Mutating a minibinder against a VapC family toxin

The target is a type II toxin-antitoxin system VapC family toxin from Candidatus Woesearchaeota.

Target sequence: MRYFFDTYALVEIAEGSLSYEKYLESDAVTLKDNLAELYYFLLKKYDDKTADFFLDKFSKIAVELPITFIAKAMIFKHNHTKTRFSYIDCLGYIYSLENKRIFLTGDRAFEGMENVELVR

Starting minibinder sequence: MTDKEVAKKVKKFAKMAKDSNKSDLAQAWAEGLLLAIKRYFEKRIEKEFKRNPNLTKEERKKYVKKYRKSIIKLARKYGVKYVLEFLKQ

In silico complex, binder last:
Amino acid sequence: MRYFFDTYALVEIAEGSLSYEKYLESDAVTLKDNLAELYYFLLKKYDDKTADFFLDKFSKIAVELPITFIAKAMIFKHNHTKTRFSYIDCLGYIYSLENKRIFLTGDRAFEGMENVELVR
Amino acid sequence: MTDKEVAKKVKKFAKMAKDSNKSDLAQAWAEGLLLAIKRYFEKRIEKEFKRNPNLTKEERKKYVKKYRKSIIKLARKYGVKYVLEFLKQ
Repeated sequence: MRYFFDTYALVEIAEGSLSYEKYLESDAVTLKDNLAELYYFLLKKYDDKTADFFLDKFSKIAVELPITFIAKAMIFKHNHTKTRFSYIDCLGYIYSLENKRIFLTGDRAFEGMENVELVR
Repeated sequence: MTDKEVAKKVKKFAKMAKDSNKSDLAQAWAEGLLLAIKRYFEKRIEKEFKRNPNLTKEERKKYVKKYRKSIIKLARKYGVKYVLEFLKQ
């Protein structure tokens, strides 16, 4: 199975979630934007050495966001203002749809949406 | 986190620690298990120190850090069985 790890998934893996063990050997990618969010979360909750370790490990699956996805993601965000998705949520979700990757998250805001595997 | 959940994480960490050929995601998750175990024991030790009112808040923090390091070292060295026995004391 081919996945996109949103920030929620990255945080769960970084905190040793048992629910996320089964995704460790998957074909997974994430965006550098998601890594920035992860780094800041870890910096606030732990320290810079912890954040550096996880940034190093997750950088191995980081991909660049092609410019062509920006408009689609922002149109999606515009059409879903009531759910208050962050711009990074929208970038990752649209990247996932366009690249035939399952969007892996535990954020209930995505519950019931196409191409989402919801894991808490 | 419950005692049952932490015991599962200690078992998983001990198994992962024996695997010398982990992927980067598996290495991340293993470190995450260690972080979760460490936080569980820190909180449990802080509860135990509530019975010791003579220590300052700063002294209690130092004891928590010391016990955290000890417990994680034991979990790495001896695996789940030893950590569970340590917790019963």

All structures and binding outcomes here are computational predictions, not measurements.

The first variant, A28L+W29F, ranked worse than the starting design, which remained the incumbent. Both sites lie in the binder's second helix. Leu28 added target Lys57 to alanine's contacts with Phe54 and Phe58. Phe29 filled much the same site as tryptophan but could not donate its hydrogen bond to the target's Ser17 backbone. Binder Asp24 also lost its salt bridge to Lys57, perhaps because the leucine crowded that lysine.

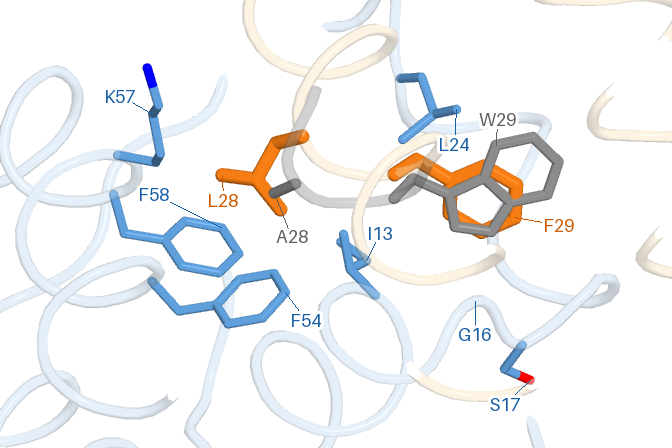
W29F and A28L near target Ile13, Leu24, Phe54 and Phe58, with old side chains gray, new ones orange and target residues blue. Throughout, dashed lines are the polar contacts of just the one model drawn; the text goes by what most predictions agree on, which may be fewer bonds.

W29F+L35V+A36S+F41Y was predicted to be beneficial and became the incumbent. Phe29 again lay against target Ile13, Gly16, Ser17, Leu18, Glu21 and Leu24, so tryptophan's hydrogen bond appeared dispensable. Val35 kept target Tyr46 and traded Phe54 for Thr50. Where Ala36 had only grazed target Glu15, the serine hydroxyl bonded to its backbone, and binder Lys9 gained a bond there too. Position 41 had no lasting target contact either way. The added bonds may have helped, but the four mutations were not separated.

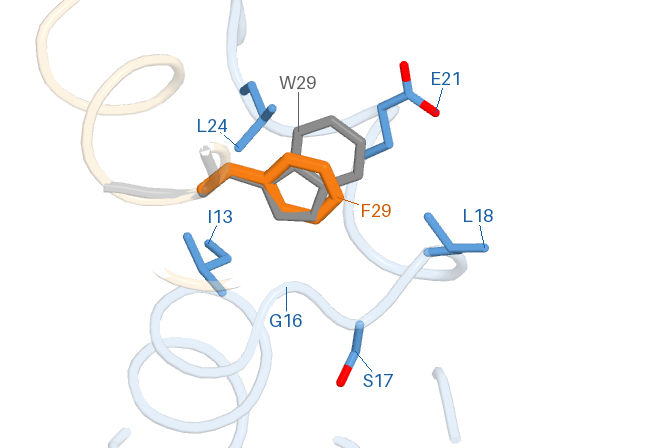
W29F among target Ile13, Gly16, Ser17, Leu18, Glu21 and Leu24.

For M16V+L25A+L33Y+V35R, the predicted effect was negative. Binder Leu25 had reached into a hydrophobic patch formed by target Phe5, Leu24 and Phe58, and alanine reached only Leu24, a plausible cost. Tyr33 shifted from target Gly16 to Leu18, while Arg35 exchanged valine's packing against Tyr46 and Thr50 for a hydrogen bond to Thr50. Val16, in the first helix, lost methionine's faint touch on target Leu24.

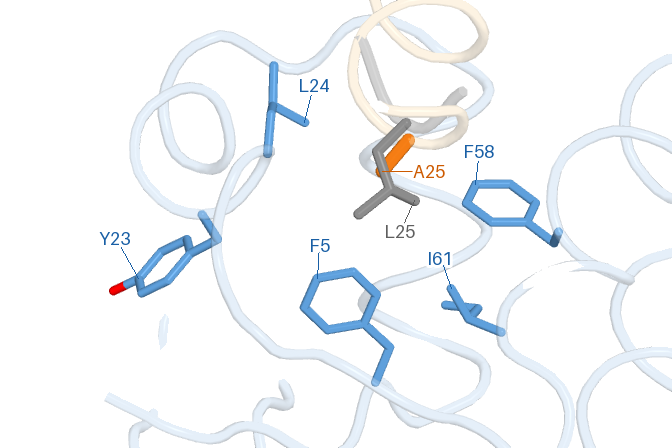
L25A beside target Phe5, Tyr23, Leu24, Phe58 and Ile61.

K9Y+E31D ranked far worse than the incumbent. In the first helix, Tyr9 leaned on target Leu18 and gave up lysine's hydrogen bond to the Glu15 backbone. Binder Glu31 had lain across target Phe53 and Phe54, but aspartate, one methylene shorter, met only Phe53. Even a charged side chain can pack through its carbon stem, so keeping the charge need not keep the fit. The bridge from binder Asp24 to target Lys57 also disappeared.

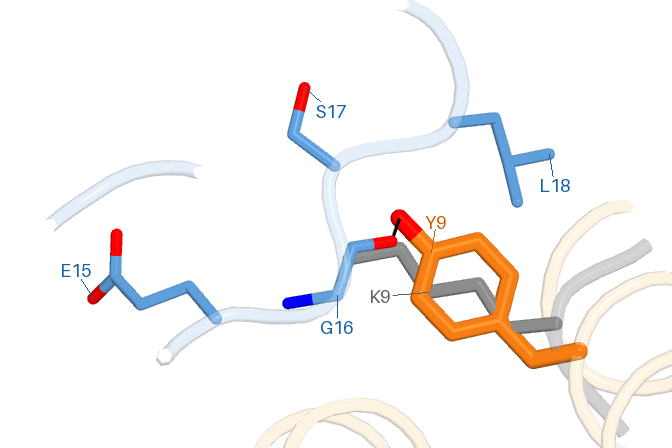
K9Y near target Glu15, Gly16, Ser17 and Leu18.

K9Y+N21R was expected to be a weaker binder. Tyr9 again lost the bond to target Glu15, though this time it bonded to the Gly16 backbone and touched Gly16 and Leu18. Binder position 21, in a loop, stayed clear of the target as either residue. The milder drop suggested that E31D had contributed to the previous large one.

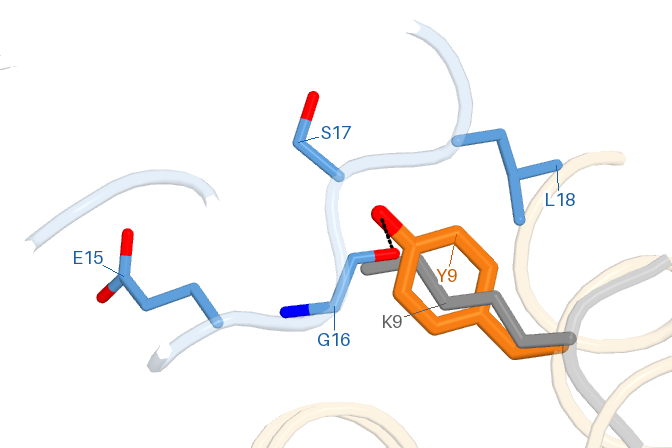
K9Y alongside the target stretch from Glu15 to Leu18.

A28L+E31D was predicted to be strongly deleterious. Leu28 kept alanine's contacts with target Phe54, Lys57 and Phe58 and added Ile13, while Asp31 again fell short of Phe54. Binder Asp24 lost both its bridge to target Lys57 and its contact with Lys60. The bulkier residue at 28 may have disturbed how the helix sat, despite touching more of the target.

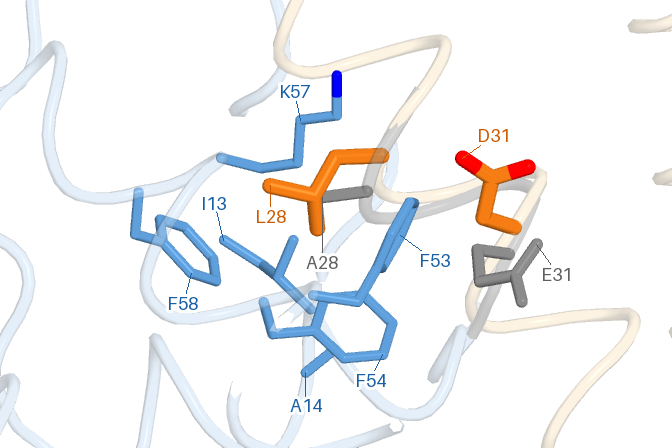
A28L and E31D facing target Ile13, Phe53, Phe54, Lys57 and Phe58.

K8E+R39H ranked better, and both mutations were carried into the new incumbent. Binder Arg39 had bonded to the backbone of target Lys45, but also held its positive charge near that lysine's. Histidine, mostly uncharged at neutral pH, stayed against Lys45 and Tyr46 without the bond or the close like charge. Glu8 only brushed target Leu18, which Lys8 had rested on, and binder Val35 picked up Phe54. Relief of repulsion is a reasonable explanation, although K8E may have contributed.

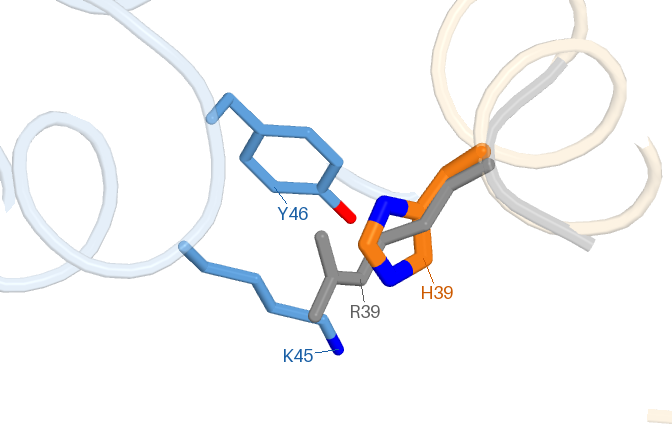
R39H next to target Lys45 and Tyr46.

The predicted effect of K12E+S23L+D24I+F29L was strongly negative. Binder Lys12 had touched target Leu18 and formed a salt bridge with Glu21, and glutamate did neither. Leu23 lost serine's hydrogen bond to target Glu25, and Ile24 kept Lys60 but could not bridge to Lys57. Leu29 covered less than the aromatic ring had, missing target Ser17 and Leu18. With three polar links removed together, no single mutation could be blamed.

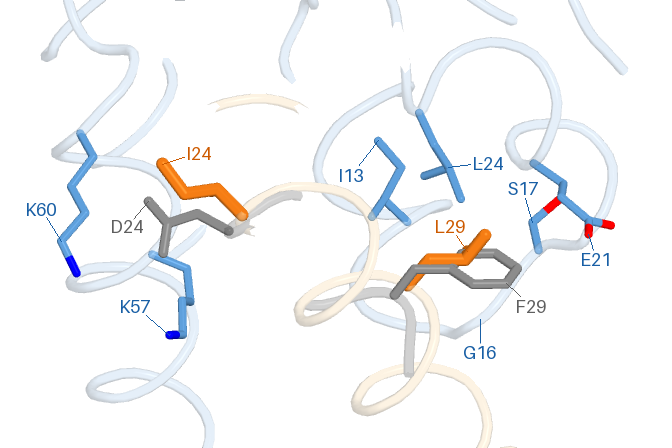
F29L and D24I with target Ile13, Gly16, Glu21, Leu24, Lys57 and Lys60.

A28L+E31D+R51K+Y82D was expected to be a much weaker binder. Positions 51 and 82 had no stable target contact before or after. The other two repeated their earlier pattern, with Leu28 reaching target Ile13 and Asp31 losing Phe54. Target Lys57 lost both its salt bridge from binder Asp24 and its hydrogen bond from Gln27, again suggesting that this pair unsettled the polar contacts nearby.

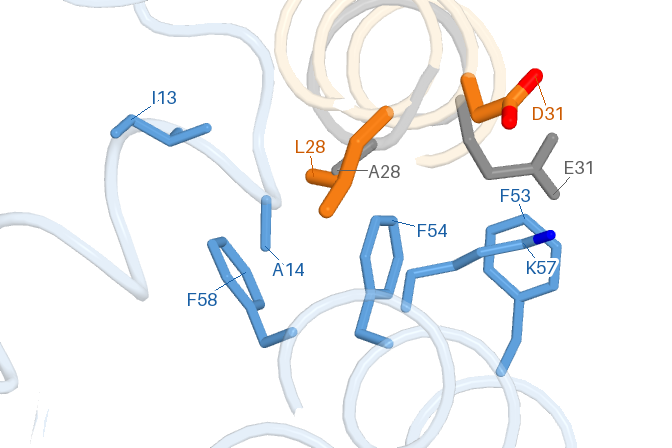
A28L and E31D near target Ile13, Ala14, Phe53, Phe54, Lys57 and Phe58.

E8K+K9R+K12L+L25Q ranked worse. Lys8 regained its contact with target Leu18, and Arg9 bonded to the backbones of both Glu15 and Gly16. However, Leu12 lost Leu18 and merely touched Glu21, with no charge to pair with it. Gln25 kept target Leu24 but lost Phe5 and Phe58, as might be expected of a polar amide in a greasy patch. These losses apparently outweighed the gains.

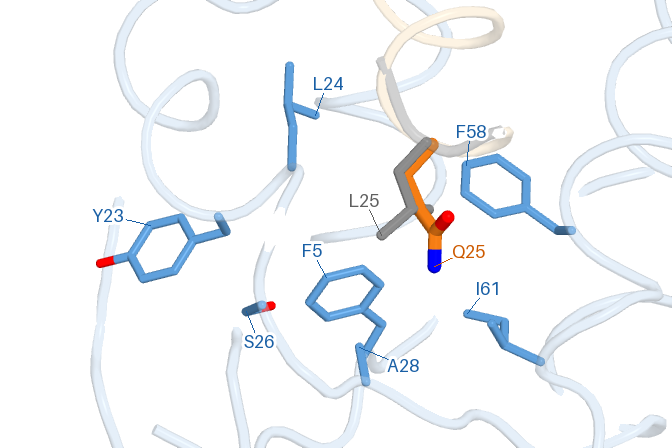
L25Q beside target Phe5, Tyr23, Leu24, Phe58 and Ile61.

N21R+F86Q was predicted to be deleterious. Neither the binder's loop position 21 nor position 86 in its fourth helix made lasting contact with the target, before or after, so the contacts do not explain the result. An effect on the binder's own fold is possible.

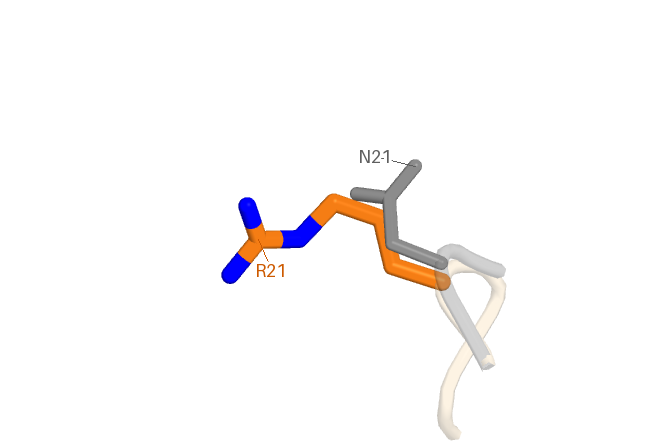
N21R, with no target residue close enough to be drawn.

K12R+L25A+E31R+S36E ranked far below the incumbent. Arg12 preserved the bridge to target Glu21, and Arg31 still spanned Phe53 and Phe54, though with the opposite charge. Ala25 once more lost target Phe5 and Phe58. Glu36 gained a salt bridge to target Lys45 and a hydrogen bond to Tyr46, but gave up serine's bond to the Glu15 backbone and put its negative charge close to Glu15. That repulsion and the underfilled patch at 25 are both plausible costs.

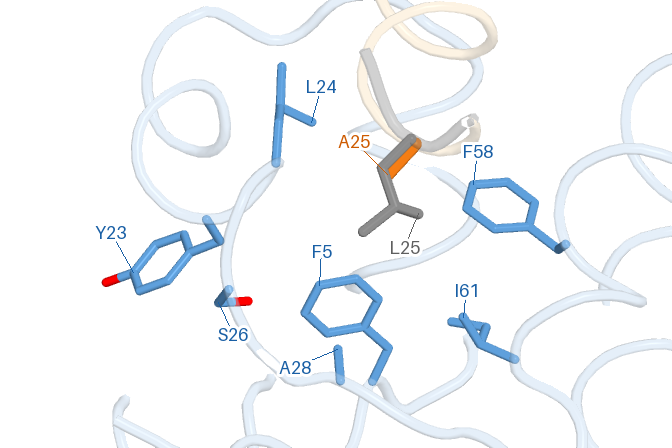
L25A with target Phe5, Leu24, Phe58 and Ile61 around it.

For D24S+L25Q+A26E+S36N, the predicted effect was strongly negative. The complex could not be modelled reliably, so the new contacts are unknown. The mutations replaced the binder's aspartate that bridged to target Lys57, the leucine against Phe5 and Phe58, and the serine bonded to Glu15. They also put a glutamate where Ala26 had skimmed target Leu24 and Glu25.

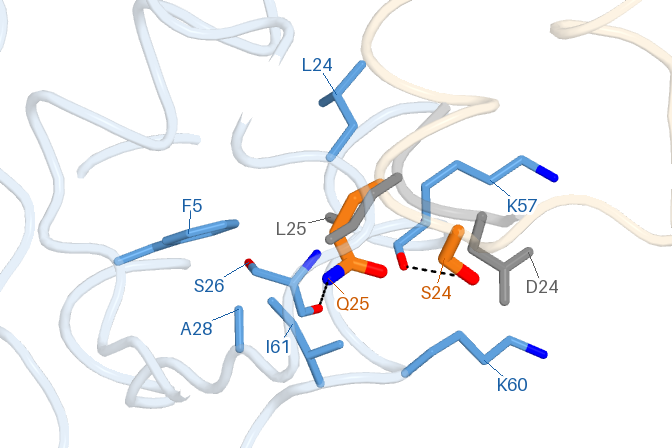
L25Q and D24S near target Phe5, Leu24, Lys57, Lys60 and Ile61.

N21R+D24L was expected to be a weaker binder. Arg21 again stayed off the target. Leu24 of the binder lay along target Lys57 and Lys60 but could not replace aspartate's salt bridge, and binder Gln27 and Ala28 stopped packing against Lys57. An acid seems to suit these lysines better, though N21R had appeared in two other weaker variants and could share the blame.

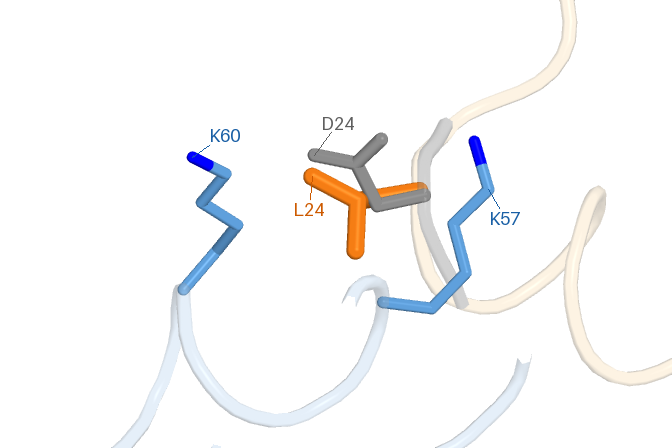
D24L facing target Lys57 and Lys60.

K9Y+E31D, now made on the incumbent carrying K8E+R39H, ranked far worse. No trustworthy binding arrangement emerged, so the fate of Lys9's bond to target Glu15 and Glu31's packing against Phe53 and Phe54 could not be read. This was the fourth variant with E31D to fall sharply, which implicates that mutation, although it was never tested alone.

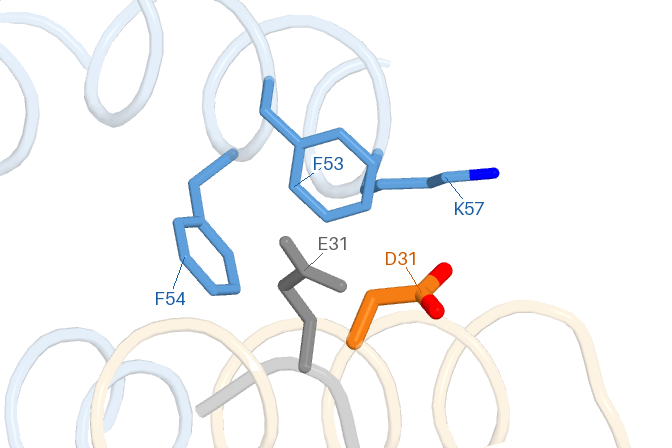
E31D near target Phe53, Phe54 and Lys57.

F29Y+L33Q was predicted to be strongly deleterious. Tyr29 added hydrogen bonds to the backbones of target Gly16 and Ser17 but lost Leu18. Gln33 kept leucine's contact with Gly16 and bonded to its backbone too. Meanwhile, binder Lys9 lost its bond to target Glu15, and Lys12 no longer packed against Leu18 or Glu21. Buried polar groups must shed water, and here the new bonds may not have repaid that cost or the disturbance to the first helix.

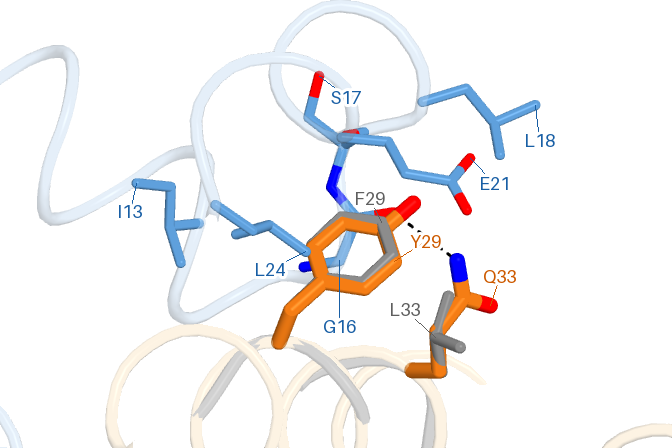
F29Y and L33Q by target Ile13, Gly16, Ser17, Leu18, Glu21 and Leu24.

M16V+S23A ranked far worse. Binder position 16 remained marginal, with methionine grazing target Leu24 and valine grazing Glu21. Ala23, in the loop, lacked the hydroxyl that had bonded to target Glu25. Binder Phe29 also lost target Ile13, and Val35 lost Phe54. The missing bond may matter, but valine is a poorer helix former than methionine and could have shifted the binder's own packing.

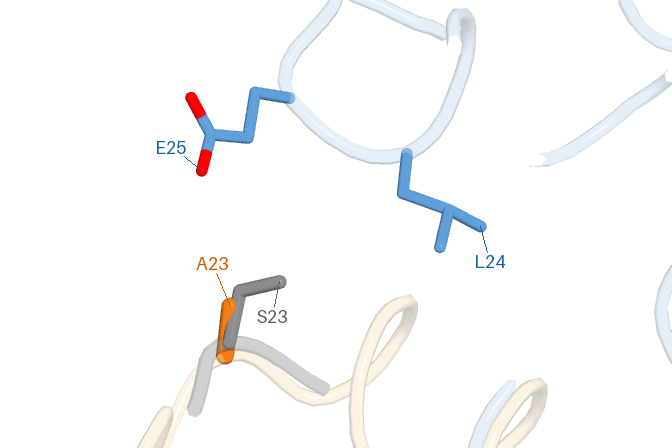
S23A next to target Leu24 and Glu25.

The best design overall was the starting binder with K8E+W29F+L35V+A36S+R39H+F41Y. It ranked better than the start, and its interface was predicted with confidence.

Final sequence: MTDKEVAEKVKKFAKMAKDSNKSDLAQAFAEGLLVSIKHYYEKRIEKEFKRNPNLTKEERKKYVKKYRKSIIKLARKYGVKYVLEFLKQ

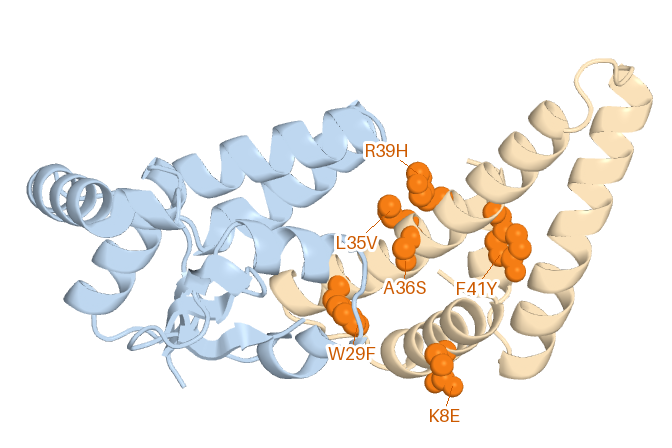
The whole final complex, with the target pale blue, the binder pale orange and side chains that differ from the start as orange spheres.

For this target, the predictions favor a binder whose second helix supplies closely fitted packing. That means leucine at 25 for target Phe5, Leu24 and Phe58, a small alanine at 28 against Phe54 and Phe58, phenylalanine at 29 between Ile13 and Leu24, and leucine at 33 over Gly16. Glutamate at 31 has the reach for target Phe53 and Phe54, and valine at 35 fits against Tyr46, Thr50 and Phe54.

Around that core, they favor matched polar partners: binder Lys12 for target Glu21, Asp24 and Gln27 for Lys57, Ser23 for Glu25, Lys9 and Ser36 for the Glu15 backbone, and a largely neutral histidine at 39 beside Lys45.

They disfavor shrinking or polarizing binder position 25, enlarging 28, shortening 31, adding polar groups at 29 and 33, removing the salt bridges, and placing like charges near target Glu15 or Lys45. Since every variant combined mutations, these preferences are inferences from groups of changes.